Notes on a minibinder for a lipoyl-binding domain

A glutamate stands out at this site, a negative charge on a strand otherwise rich in hydrophobic side chains. It belongs to the target, a lipoyl-binding domain-containing protein from Candidatus Hydrogenedentes.

Target sequence: MMTAFVEVLLPDVGGGDKADAAVVSFWPVAVGATLRAGDDLLEIVTDKASFVVPCPQAGVLREKRVEEDDRVRAGDVIAVIEVEI

Starting binder, 83 residues: SNEIIAIRRLAPNKVEIELADPYQRIFLPLELDPEKADEQERALNAIERMARGAPNYEEYKEEFDELRAEIRRLREEQRRRNQ

The predicted pose of the binder on its target:
């Protein structure tokens, strides 16, 4: 059993030509939280739409790479999750 | 979905593992430490076992061999210093 880290990237959510149109709305979880795959990790908002980035794997949230009100783009690293492999 | 498709060495102490899922990537901080050489070699071997399924594994096999050799060199240097 071995510790590894997962960088979670912000997906492209229909803001195609407006790469900097998204803003971090809300972190539903704190650093140190134990997460399961599919748990809500981060909410972002675009013009008049919001969406939730799900946690991609079970693990522990170790780092928030973005904060509420930050502008974000597809491909930005938003979180680091500690996992066992 | 979580299948390994590529392996990259981004720095002497960082190996990145690219997954089929483009919204995540795995990295392993390999801080080389003679006191942890056995643990680090086990970790590297576990990563390599996972990576054998990657289509570009042969491109990175030499990098795994080099990292393993570096870990073993550090272990040997520590043994000499501790004699």

All structures here are computed, so every effect on binding is a prediction rather than a measurement.

At the start, the binder's third strand and the loop before it pair with that target strand: binder Y23, R25 and F27 form backbone hydrogen bonds with target L9, E7 and F5, respectively. Each step mutates the incumbent, the best design so far. Residues are the binder's unless marked as the target's.

Step 1 is L to P at position 28, where the third-strand leucine rests against target A4. When it is applied, contact with the target should weaken sharply. No reliable bound arrangement emerges, probably because proline lacks an amide hydrogen and distorts the pairing strand. L28 stays.

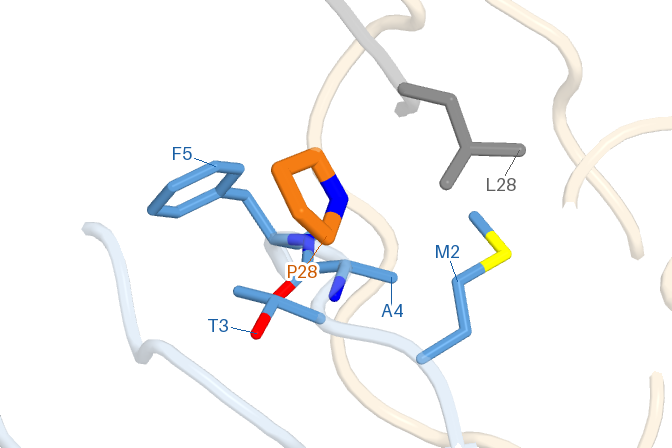
L to P at position 28, overlaid on the earlier pose, with the old side chain gray, the new one orange and target M2, T3, A4 and F5 blue. In every panel, a dashed line is a polar contact in that particular model; only those that persist from model to model count as bonds in the text.

Step 2 combines Q to V at position 24, F to W at 27 and L to Q at 28. Q24 touches target P56 and Q57; F27 touches target F5, E7 and V80; L28 touches target A4. The change is predicted to hurt binding and is dropped. The binder's placement becomes uncertain, and no single mutation can be blamed.

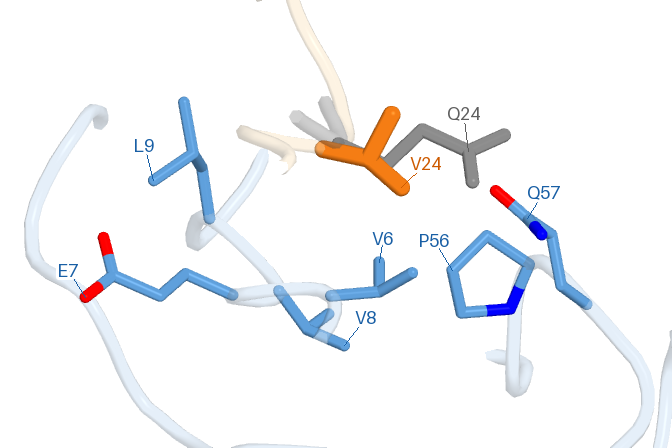
Q to V at position 24, with target V6, P56 and Q57.

Step 3 is I to F at position 47, on the first helix, where isoleucine contacts target M2. Predicted outcome: a much more stable complex, and a new incumbent. F47 lies against target I85, I26 gains target V6, and E39 reaches target M1 and M2, although F27 loses its packing with target F5 and V80. The larger ring may reseat the binder.

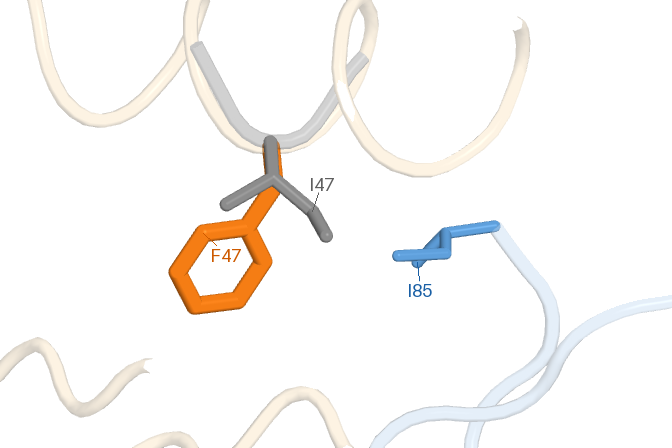
I to F at position 47, with target I85 and the old binder overlaid on the new pose.

Step 4, A to S at position 11, alters a first-strand residue with no stable target contact. It impairs modelled binding, so alanine stays. Serine makes no lasting contact either, while E39 loses target M1 and M2, suggesting an indirect effect.

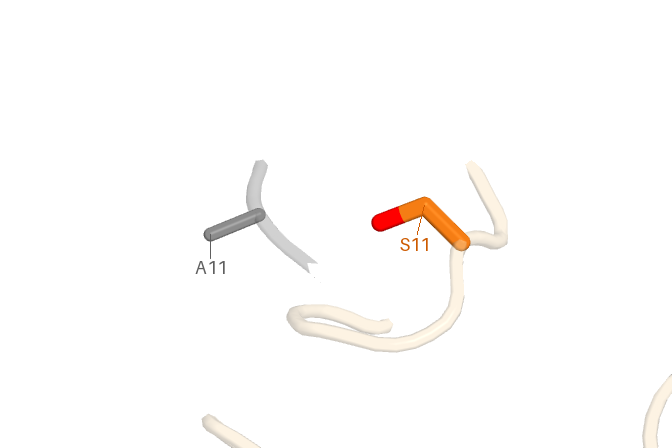
A to S at position 11, overlaid on the new pose, with no target residue close enough to draw.

Step 5 is F to L at position 47, replacing the ring against target I85. With leucine there, binding should weaken greatly. L47 contacts target M2 instead, and both Q24 and I26 lose target V6. Leucine and isoleucine both trail phenylalanine, which suggests that its size or flat shape matters. F47 stays.

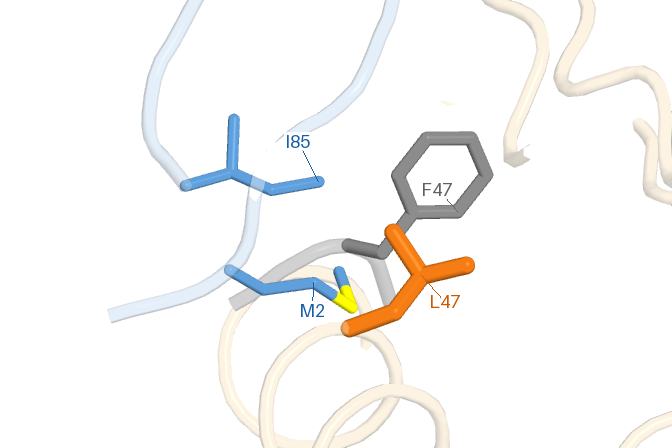
F to L at position 47, with target M2 and I85.

Step 6 joins R to I at position 25, F to E at 27 and Q to A at 40. R25 forms a salt bridge with target E7, F27 leans on the same glutamate, and Q40 has no regular partner. The change badly hurts predicted binding and is discarded. No dependable pose results; removing a positive charge and adding a negative one near target E7 may cause repulsion.

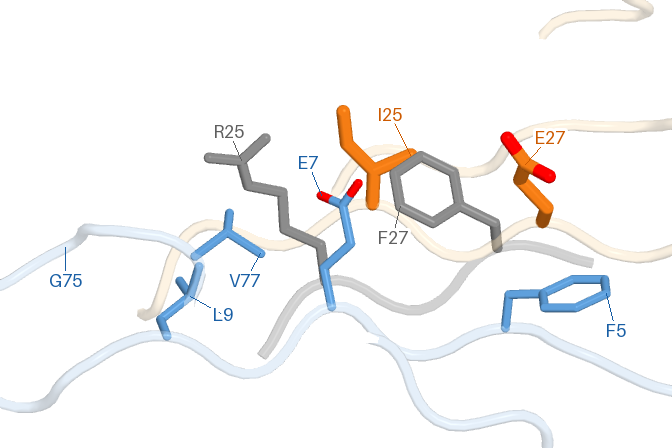
R to I at position 25 and F to E at 27, overlaid on the earlier pose, with target F5, E7 and L9.

Step 7 is L to N at position 28, whose leucine now touches target I85. Expected outcome: a less stable complex. Asparagine only grazes target A4 and I85, and its polar amide probably suits those nonpolar neighbors poorly. The incumbent stands.

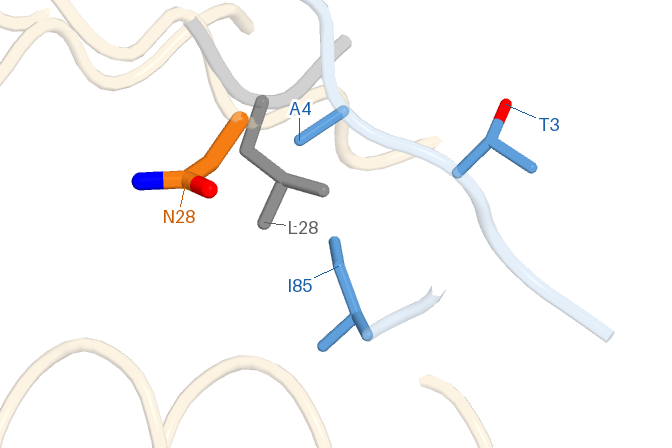
L to N at position 28, with target T3, A4 and I85.

Step 8, L to Y at position 28, replaces the same leucine beside target I85. It severely impairs computed binding and is not kept. Tyrosine finds no lasting contact, and E39 loses its hydrogen bond to target M1. The ring may be too bulky to sit where leucine does.

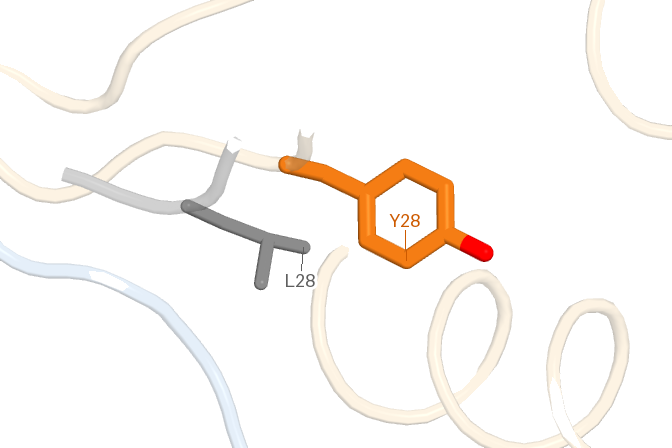
L to Y at position 28, overlaid on the new pose, with no target residue in drawing range.

Step 9 is Q to L at position 24, where glutamine touches target V6 and P56 and hydrogen-bonds to target Q57. When it is applied, binding should weaken markedly. Leucine contacts target V6, V8 and P56, but the hydrogen bond disappears, as does R25's salt bridge. Nonpolar packing apparently cannot replace them, and Q24 stays.

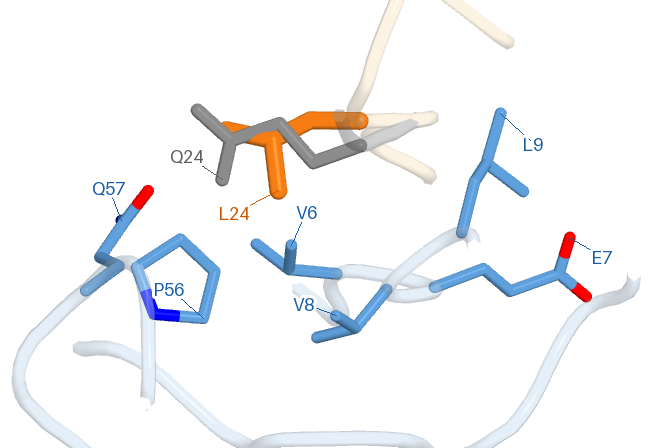
Q to L at position 24, with target V6, V8, P56 and Q57.

Step 10 is F to R at position 27, where the ring lies against target E7. The change is roughly neutral for predicted binding, so F27 stays. Arginine keeps the backbone bond to target F5 but forms no salt bridge, and F47 loses target I85. The backbone may matter more here than the ring.

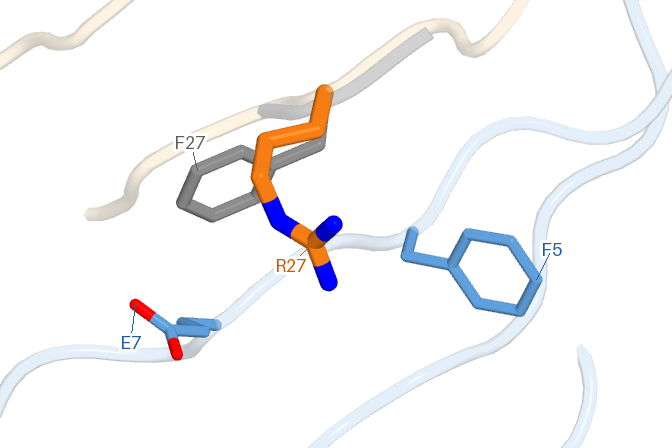
F to R at position 27, with target F5 and E7.

Step 11 is N to Y at position 2, a loop residue without a consistent target contact. Predicted outcome: a more stable complex, which becomes the incumbent. Tyrosine just brushes target Q57. F47 gains target M2, while P29 loses target F5 and E39 loses target M1 and M2. These shifts do not clearly explain the gain.

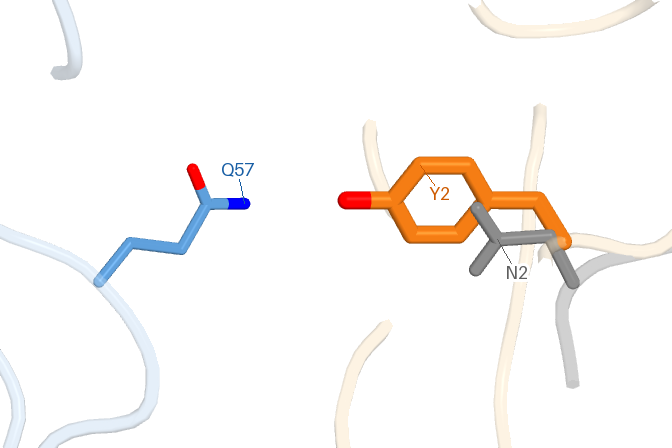
N to Y at position 2, with target Q57.

Step 12 combines Q to M at position 24, F to L at 27 and L to I at 28. Q24 bonds to target Q57, F27 touches target E7, and L28 skims target A4 and I85. The set impairs modelled binding and is dropped. Methionine keeps target V6 and P56 but loses target Q57, a plausible cost that this step cannot isolate.

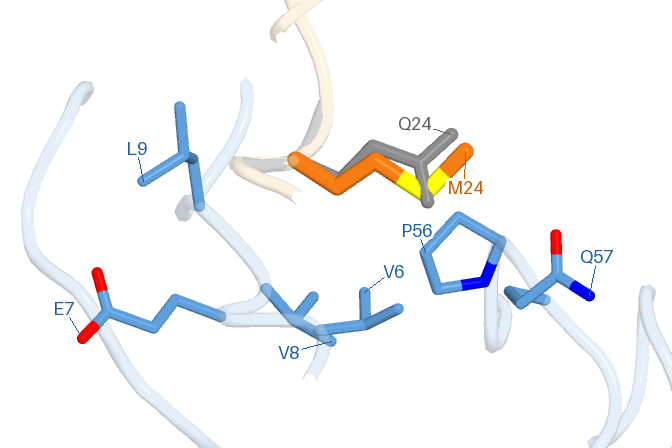
Q to M at position 24, with target V6, P56 and Q57.

Step 13 is K to R at position 14, on the second strand. This lysine pairs with target E7 in the starting design but has no steady partner in the incumbent. With arginine, binding should persist about unchanged. It likewise makes no lasting contact, and K14 stays.

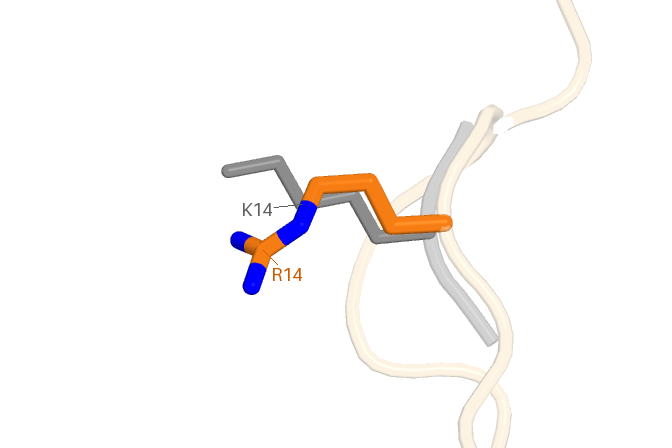
K to R at position 14, with no target residue near enough to show.

Step 14 joins Y to F at position 2, Q to F at 24 and F to W at 27. Y2 brushes target Q57, Q24 hydrogen-bonds to it, and F27 touches target E7. The change is expected to hurt binding and is rejected. F24 retains the packing but cannot make that bond, which may contribute; R25 also loses target L9, and M50 loses target I85.

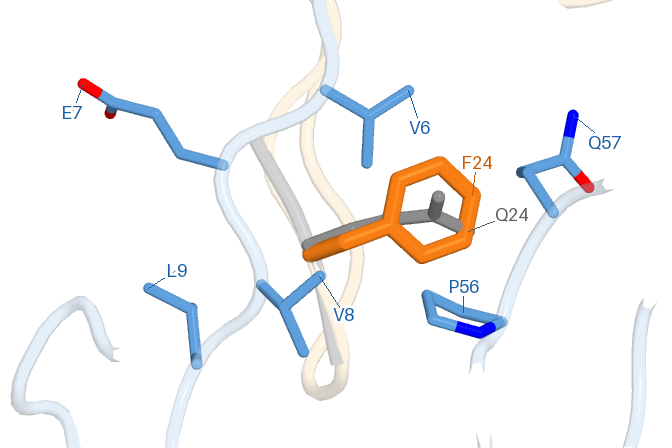
Q to F at position 24, with target V6, P56 and Q57.

Step 15 is R to W at position 25, where arginine pairs with target E7 and touches target L9. Computed outcome: about the same stability, so R25 stays. Tryptophan keeps the backbone bond and covers target E7, L9 and V77, perhaps offsetting the lost salt bridge.

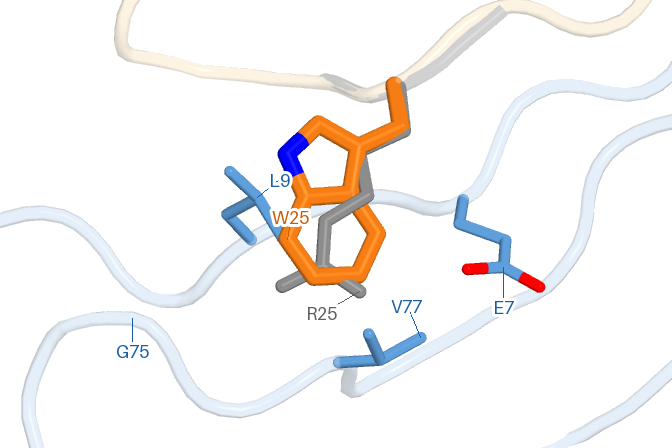
R to W at position 25, with target E7, L9, G75 and V77.

Step 16, Y to F at position 23, alters the loop residue whose backbone bonds to target L9. It hardly moves predicted binding and is not carried forward. Phenylalanine keeps that bond and rests on target P11, so the hydroxyl seems dispensable.

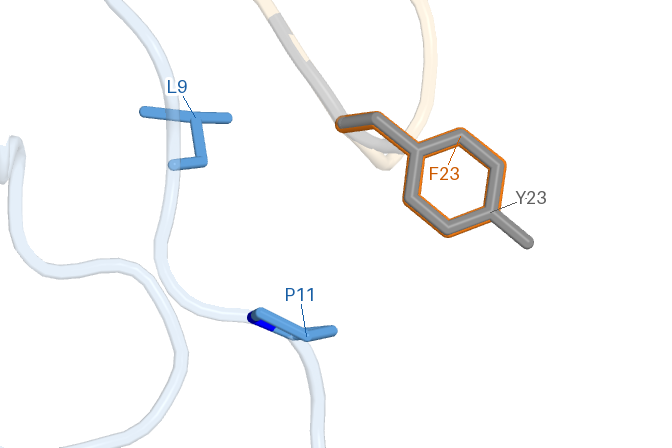
Y to F at position 23, with target L9 and P11.

Step 17 combines K to R at position 14, E to N at 39 and Q to R at 78, none currently in steady target contact. When these are applied, binding should strengthen, and the variant becomes the incumbent. On the first helix, N39 and Q40 settle against target M2, and F47 trades that residue for target A4. R14 and second-helix R78 make no lasting contact. N39 is a plausible contributor, since R14 alone looks neutral, but its effect is not isolated.

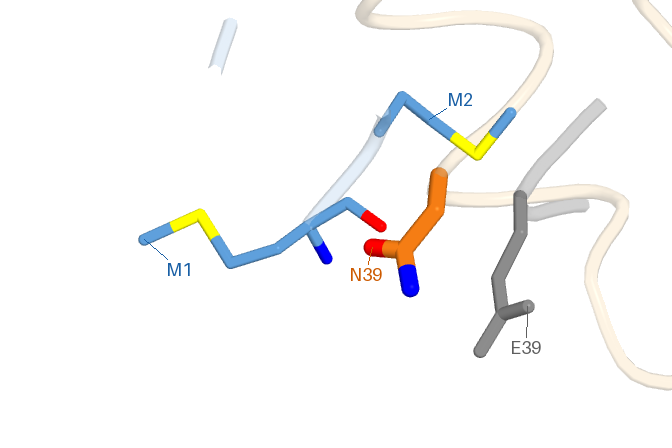
E to N at position 39, with target M1 and M2.

This variant is the overall best, with far better predicted binding than the start. It carries Y2, R14, N39, F47 and R78.

Final sequence: SYEIIAIRRLAPNRVEIELADPYQRIFLPLELDPEKADNQERALNAFERMARGAPNYEEYKEEFDELRAEIRRLREERRRRNQ

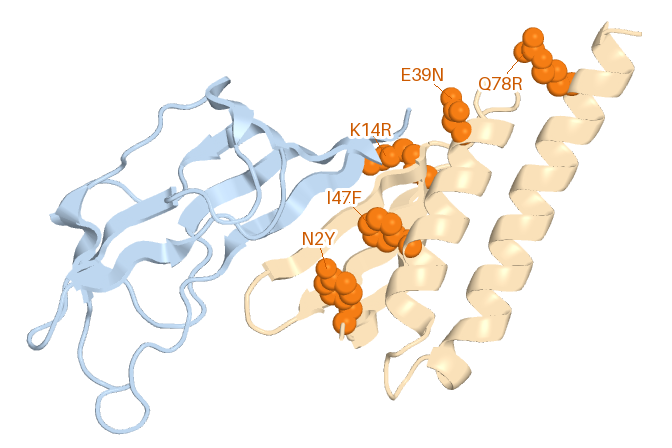
The final complex, target pale blue and binder pale orange, with side chains that differ from the start as orange spheres.

The predictions favor a binder that pairs its backbone with target L9, E7 and F5 through positions 23, 25 and 27. Side chains there have some freedom: tyrosine or phenylalanine at 23, arginine or tryptophan at 25, phenylalanine or arginine at 27. Glutamine is preferred at 24, where it hydrogen-bonds to target Q57, and leucine at 28, while I26 and P29 cover target V6 and F5.

On the helix, the models favor phenylalanine at 47 against target A4 and I85, with N39, Q40 and A43 around target M2. Tyrosine at position 2 also helps in the models, for unclear reasons. The predictions argue against proline, asparagine or tyrosine at 28, nonpolar replacements at 24, smaller aliphatic residues at 47, serine at 11 and, more tentatively, added negative charge beside target E7.